Engineer: What surface does the binder cover on this TPM domain-containing protein from Archangium?

Target: MRPKWKLSKEEEARLVAAIRRAEEGHRGEVMIHLERSCRGGEPLARAAQLFEQLGMRRTAEDTGVLLYVAVSDRKAAVYAGQGVHGAAAPGFWQDVVDGLARGFREGAPMAGLEAAVERIGGLLRTAVPGEDTRGNELPDVVSQA

Starting binder: QSKSKNSIIVKPTDDNWFIYVAIKGNPSVFDKKYIEMLEKLAEENGGYVEITPEELIEKVKEQ

Backbone model:
Amino acid sequence: MRPKWKLSKEEEARLVAAIRRAEEGHRGEVMIHLERSCRGGEPLARAAQLFEQLGMRRTAEDTGVLLYVAVSDRKAAVYAGQGVHGAAAPGFWQDVVDGLARGFREGAPMAGLEAAVERIGGLLRTAVPGEDTRGNELPDVVSQA
Amino acid sequence: QSKSKNSIIVKPTDDNWFIYVAIKGNPSVFDKKYIEMLEKLAEENGGYVEITPEELIEKVKEQ
């Protein structure tokens, strides 16, 4: 079963809630971008481009994490700022990838995305602990194209 | 920062997904020829690859 290319209102609200929980207790940013296809481009290149376009490279500590999904291509990418690099214990990113793979395989892509976001939130609390000082007017944390 | 410490991870899945992880730092290896090499290595090595950009560049040169 392939994942949907467009989230329902309920699904979007679930992901937004998961991200808001994952952003508690640290100064980092987590965002999800879903789109139908990277259309002949490469997923990591697209994720890097979106990371810049969404303003995530502007964090002073370089602590943004973007979760990118090209649904029709069956490709997903996690692109993380340098500020999170030293906090990831060996196997951390493998655990994130395995959880995503499990969710996609089981026809539960939402559970896979929520689990990934939860793990990334935990990493950010280690990497850049503190209050979210980006303000109360954060941009949309889930985007679709 | 003369050497990249930012490994790239690729995992193909049984249901034909590819899942990638990269740390921001050296995006020049996200072009098609490098991603194709990553996917090939991951399938050859039992479904998981972790490699630095420098190692990946060297692998592509060896072809």

Analyst: It covers an exposed strand, target R74 to A80, and the helices on either side. Binder residues 17 to 23 run along that strand, pairing backbone to backbone. All structures and binding outcomes here are computed, not measured. The starting binder is our reference until a variant beats it.

Engineer: Binder F30 rests on target L44, A45, A48 and Y79. Does F to L at position 30 improve binding?

Analyst: No, predicted binding stays about the same. Leucine keeps L44 and A45 but loses the other two, so a smaller hydrophobic group seems sufficient.

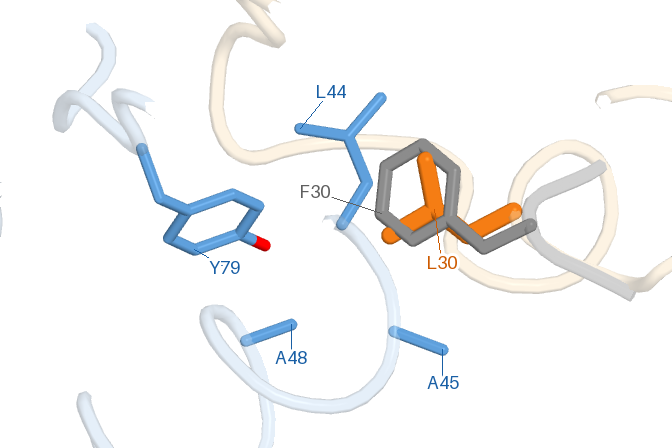
F to L at position 30 near target L44, A45, A48 and Y79, with the old side chain gray, the new orange and target residues blue. Each close-up shows one of several predicted models, with close polar atoms joined by dashes; the text goes by what most predictions agree on, which may be fewer bonds.

Engineer: Next come K to Y at 24, F to W at 30, I to F at 35 and E to Q at 39. K24 and E39 form salt bridges with target D62 and K75, while I35 touches target E42. True or false: binding changes very little.

Analyst: False; predicted binding deteriorates sharply. Both salt bridges vanish, and W30 only grazes Y79. These losses may outweigh F35's new contacts with target L44 and A45.

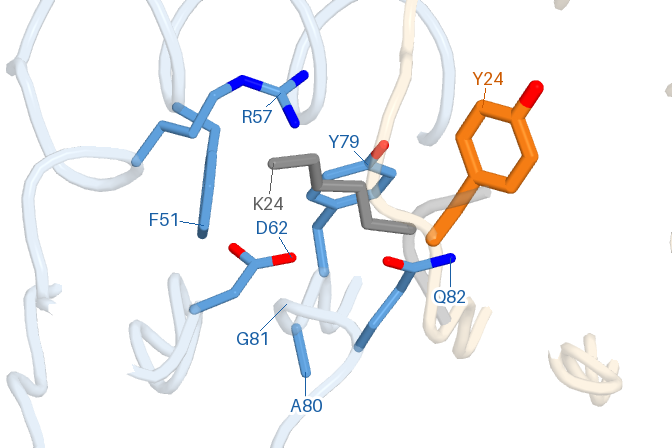
K to Y at position 24, near target D62, Y79 and Q82.

Engineer: Would I to V at 9, Y to L at 20, V to P at 21 and Y to W at 48 bind any differently? I9 and V21 touch target W93, Y20 lies against target P43, L44, K75 and A77, and Y48 meets target Q94.

Analyst: Yes, far more weakly in the prediction, with no reliable placement. Proline lacks a backbone NH and may distort the pairing strand, though it isn't tested alone.

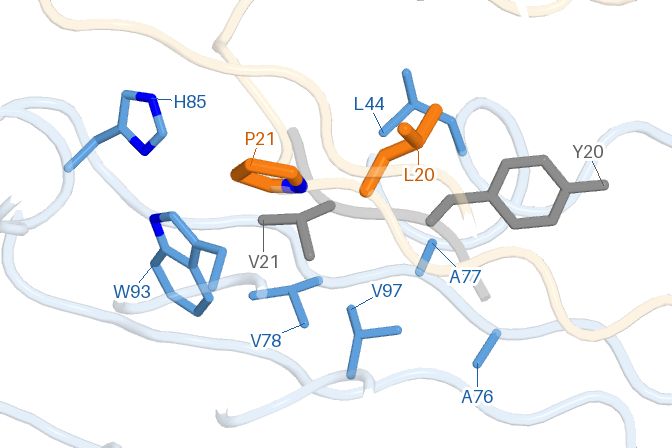
Y to L at 20 and V to P at 21, near target L44, V78 and W93.

Engineer: Take N to L at 16, W to E at 17, A to W at 22 and F to V at 30. N16 grazes target R74, W17 contacts target V69, R74, K75, A76 and F104, and A22 touches target L44 and Y79. Is binding favored or disfavored?

Analyst: Strongly disfavored, the prediction says. E17 makes only a backbone hydrogen bond to R74. L16 picks up R74, K75 and F104, but may be a poor substitute for the large ring.

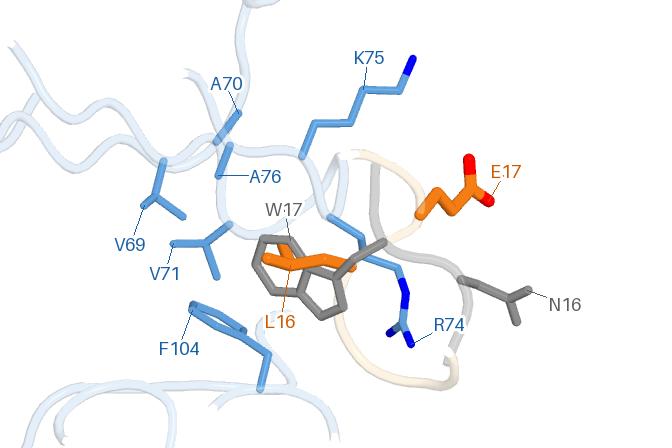
W to E at 17 and N to L at 16, near target R74, K75 and F104.

Engineer: Do K to S at 11, V to A at 21, A to S at 22 and D to E at 31 help or hurt? K11 touches target V97 and A101 and pairs with target D98. V21 contacts target V78 and W93, and D31 skims target E42.

Analyst: They hurt predicted binding. S11 loses the salt bridge, and both it and A21 hardly reach the target, so shortening them probably costs packing too.

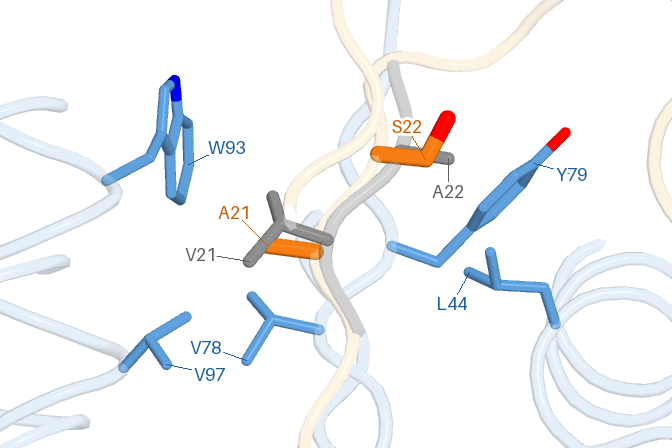
A to S at 22 and V to A at 21, near target L44, V78 and W93.

Engineer: Would I to E at 8, D to S at 15, F to N at 30 and D to H at 31 be worth keeping? I8 brushes target L44, and D15 hydrogen-bonds to target R74 through a backbone contact.

Analyst: No, predicted binding declines steeply, and the binder's position becomes uncertain. Polar groups at 8 and 30 may suit the hydrophobic patch around L44 poorly.

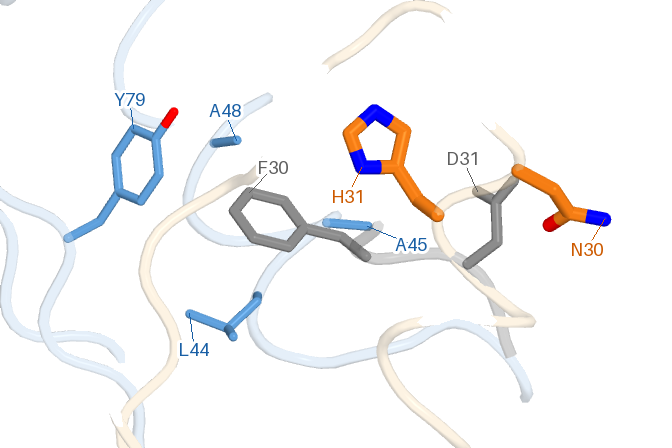
F to N at 30 and D to H at 31, overlaid on the reference pose near target L44, A45 and Y79.

Engineer: Binder F18 makes backbone hydrogen bonds with target R74 and A76. Does F to R at position 18 improve binding?

Analyst: No, it is predicted to bind worse. Those bonds survive, but binder E39's salt bridge to target K75 goes. That also happens harmlessly with leucine at 30, so the contacts leave the decline unexplained.

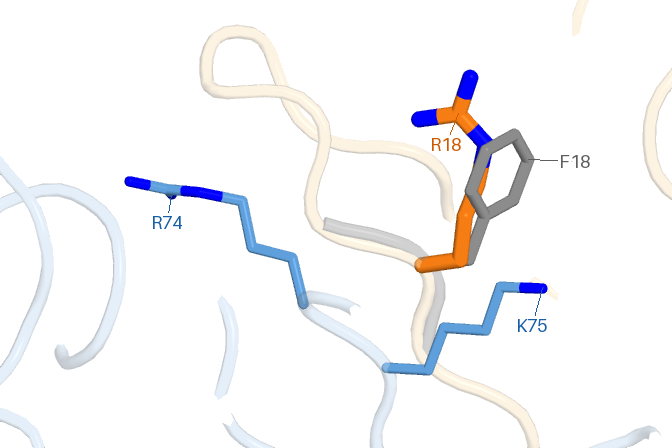
F to R at position 18, beside target R74 and K75.

Engineer: Consider I to V at 9, W to I at 17, A to I at 22 and F to M at 30, affecting contacts with target W93, F104 and L44. True or false: little changes.

Analyst: False; modelled binding is far worse, with no dependable pose. Losing the tryptophan or crowding position 22 could contribute, but the mutations can't be separated.

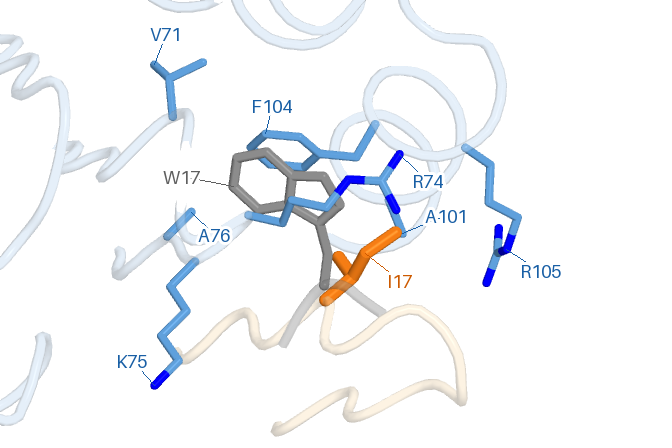
W to I at position 17, near target R74, K75 and F104.

Engineer: Binder P27 has no lasting target contact. Would P to E at position 27 make a difference?

Analyst: Yes, it is predicted to bind more strongly and becomes the reference. E27 hydrogen-bonds to target Y79, plausibly anchoring the loop in a way proline cannot.

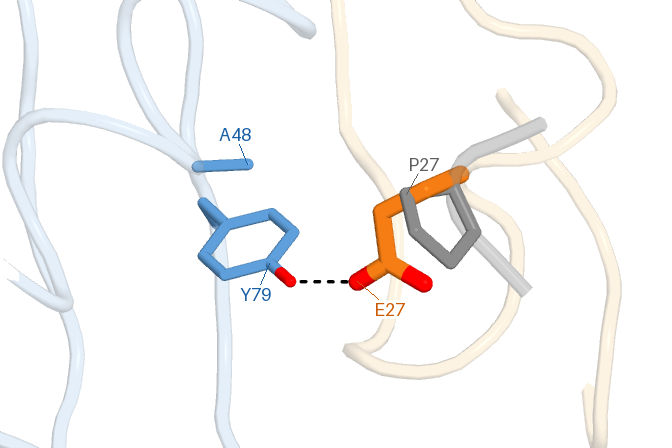
P to E at position 27, near target A48 and Y79.

Engineer: Does N to G at position 16, which only grazes target R74, favor binding or disfavor it?

Analyst: Neither, the prediction suggests. Glycine grazes R74 too, so the asparagine side chain probably adds little. The reference stays.

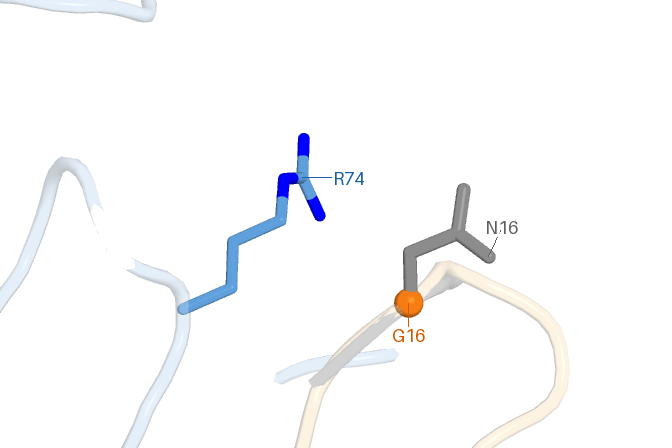
N to G at position 16, beside target R74.

Engineer: Binder W17 now contacts target V69, R74, K75 and F104. Does W to Q at position 17 help or hurt?

Analyst: It hurts predicted binding. Glutamine keeps R74 and K75 but loses V69 and F104, and binder F18's backbone bond to R74 goes. The ring likely supplies hydrophobic packing and steadies the strand's end.

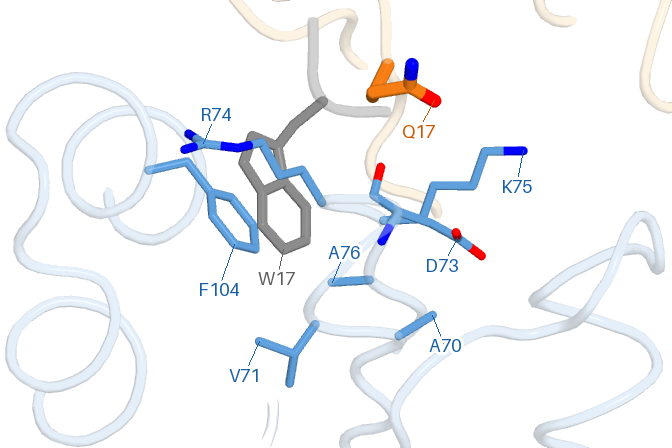
W to Q at position 17, near target R74, K75 and F104.

Engineer: Would N to G at 16, F to K at 18, I to P at 23 and E to K at 43 be worth keeping? I23 touches target Q82 and H85, F18 pairs with the target strand, and E43 makes no regular contact.

Analyst: Yes, predicted binding improves, and all four enter the reference. K18 preserves the backbone pairing, P23 rests on H85, and binder S7 gains a backbone hydrogen bond to H85. K43 stays clear of the target. Proline may suit the strand's end, but no single mutation can take credit.

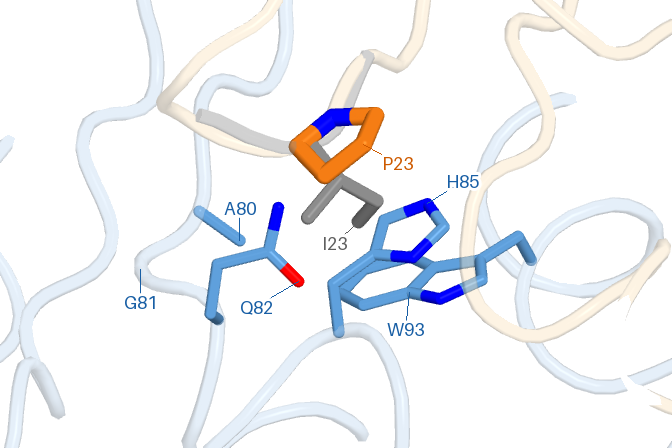
I to P at position 23, near target Q82, H85 and W93.

Engineer: Binder Y20 lies against target P43, L44 and A77. Does Y to F at position 20 improve binding?

Analyst: No, predicted binding is about the same. Phenylalanine retains the packing and backbone bonds, so the hydroxyl appears dispensable.

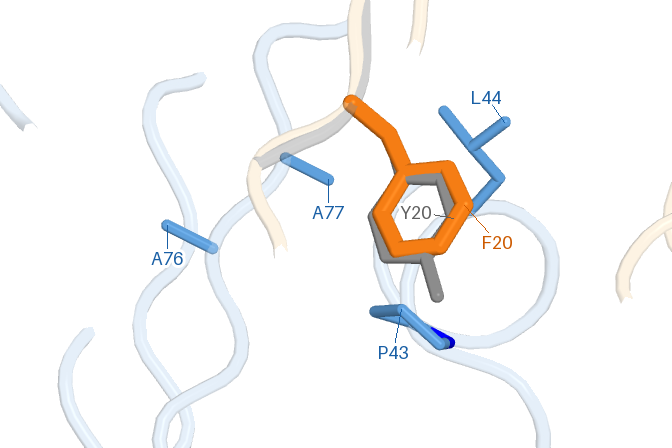
Y to F at position 20, near target P43, L44 and A77.

Engineer: Now combine I to L at 9, Y to F at 20, F to M at 30 and Y to M at 48. I9 sits on target W93, and Y48 on target Q94 and V97. True or false: binding barely changes.

Analyst: False; predicted binding falls sharply and the binder shifts. L9 scarcely reaches W93, M48 loses V97, and M30 loses target A48. Since F20 alone is tolerated, the other mutations or their combination are likelier causes.

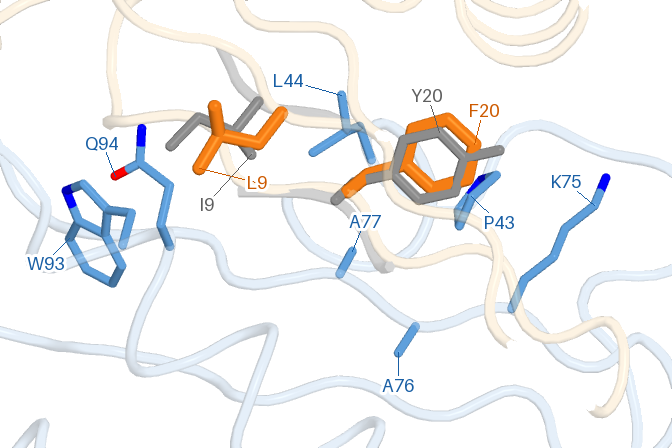
Y to F at 20 and I to L at 9, near target P43, L44 and W93.

Engineer: Would K to N at 5, Y to L at 20, A to E at 22 and I to N at 35 bind differently? K5 contacts target H85 and G86, Y20 and A22 touch target L44, and I35 meets target E42.

Analyst: Yes, much more weakly by prediction, with no trustworthy pose. A charge at 22 against a hydrophobic surface is one suspect, and losing the ring at 20 is another.

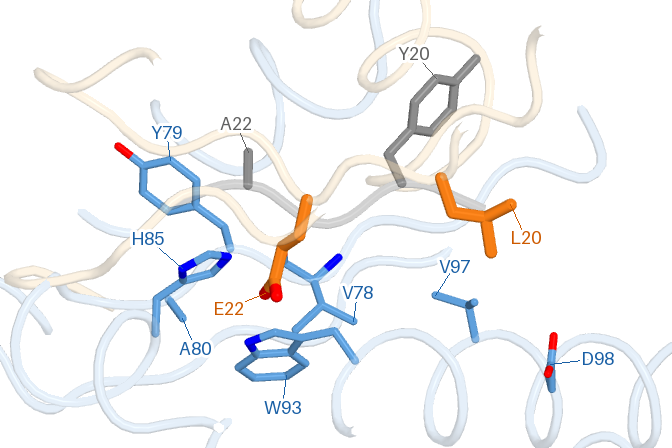
Y to L at 20 and A to E at 22, overlaid on the reference pose near target V78, Y79 and A80.

Engineer: Is K to P at position 5 favorable or unfavorable, given K5's backbone hydrogen bond to target H85 and contact with G86?

Analyst: Neither, in the prediction. Proline only brushes H85, suggesting those contacts contribute little.

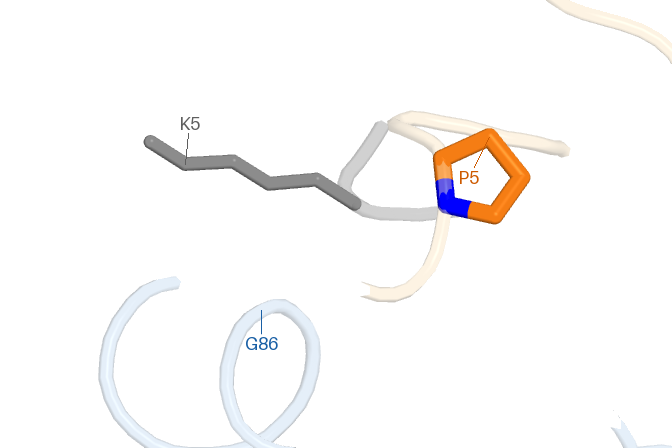
K to P at position 5, near target G86.

Engineer: Which design comes out best?

Analyst: The reference carrying G16, K18, P23, E27 and K43, predicted to bind better than the start: QSKSKNSIIVKPTDDGWKIYVAPKGNESVFDKKYIEMLEKLAKENGGYVEITPEELIEKVKEQ

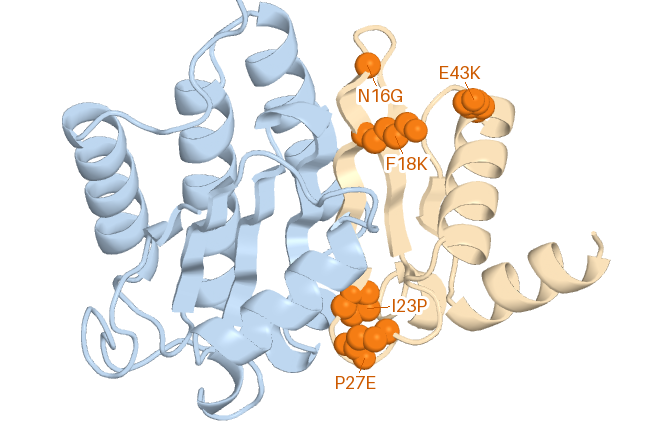
The final complex, with the target pale blue, the binder pale orange and the changed side chains as orange spheres.

Engineer: So what does this target want?

Analyst: The predictions favor a strand whose positions 18, 20 and 22 pair with target R74 to A80. Single mutations support tryptophan at 17 against target V69 and F104, and glutamate at 27 reaching target Y79. Tyrosine or phenylalanine serves at 20, and phenylalanine or leucine at 30.

Less directly, they favor hydrophobic residues at 9, 19 and 21 facing the target's W93 to F104 helix, alanine at 22, and lysines at 11 and 24 for target D98 and D62. They argue against glutamine at 17 and arginine at 18 and, more tentatively, against proline in mid-strand, bulk or charge at 22, and polar groups on the patch around target L44.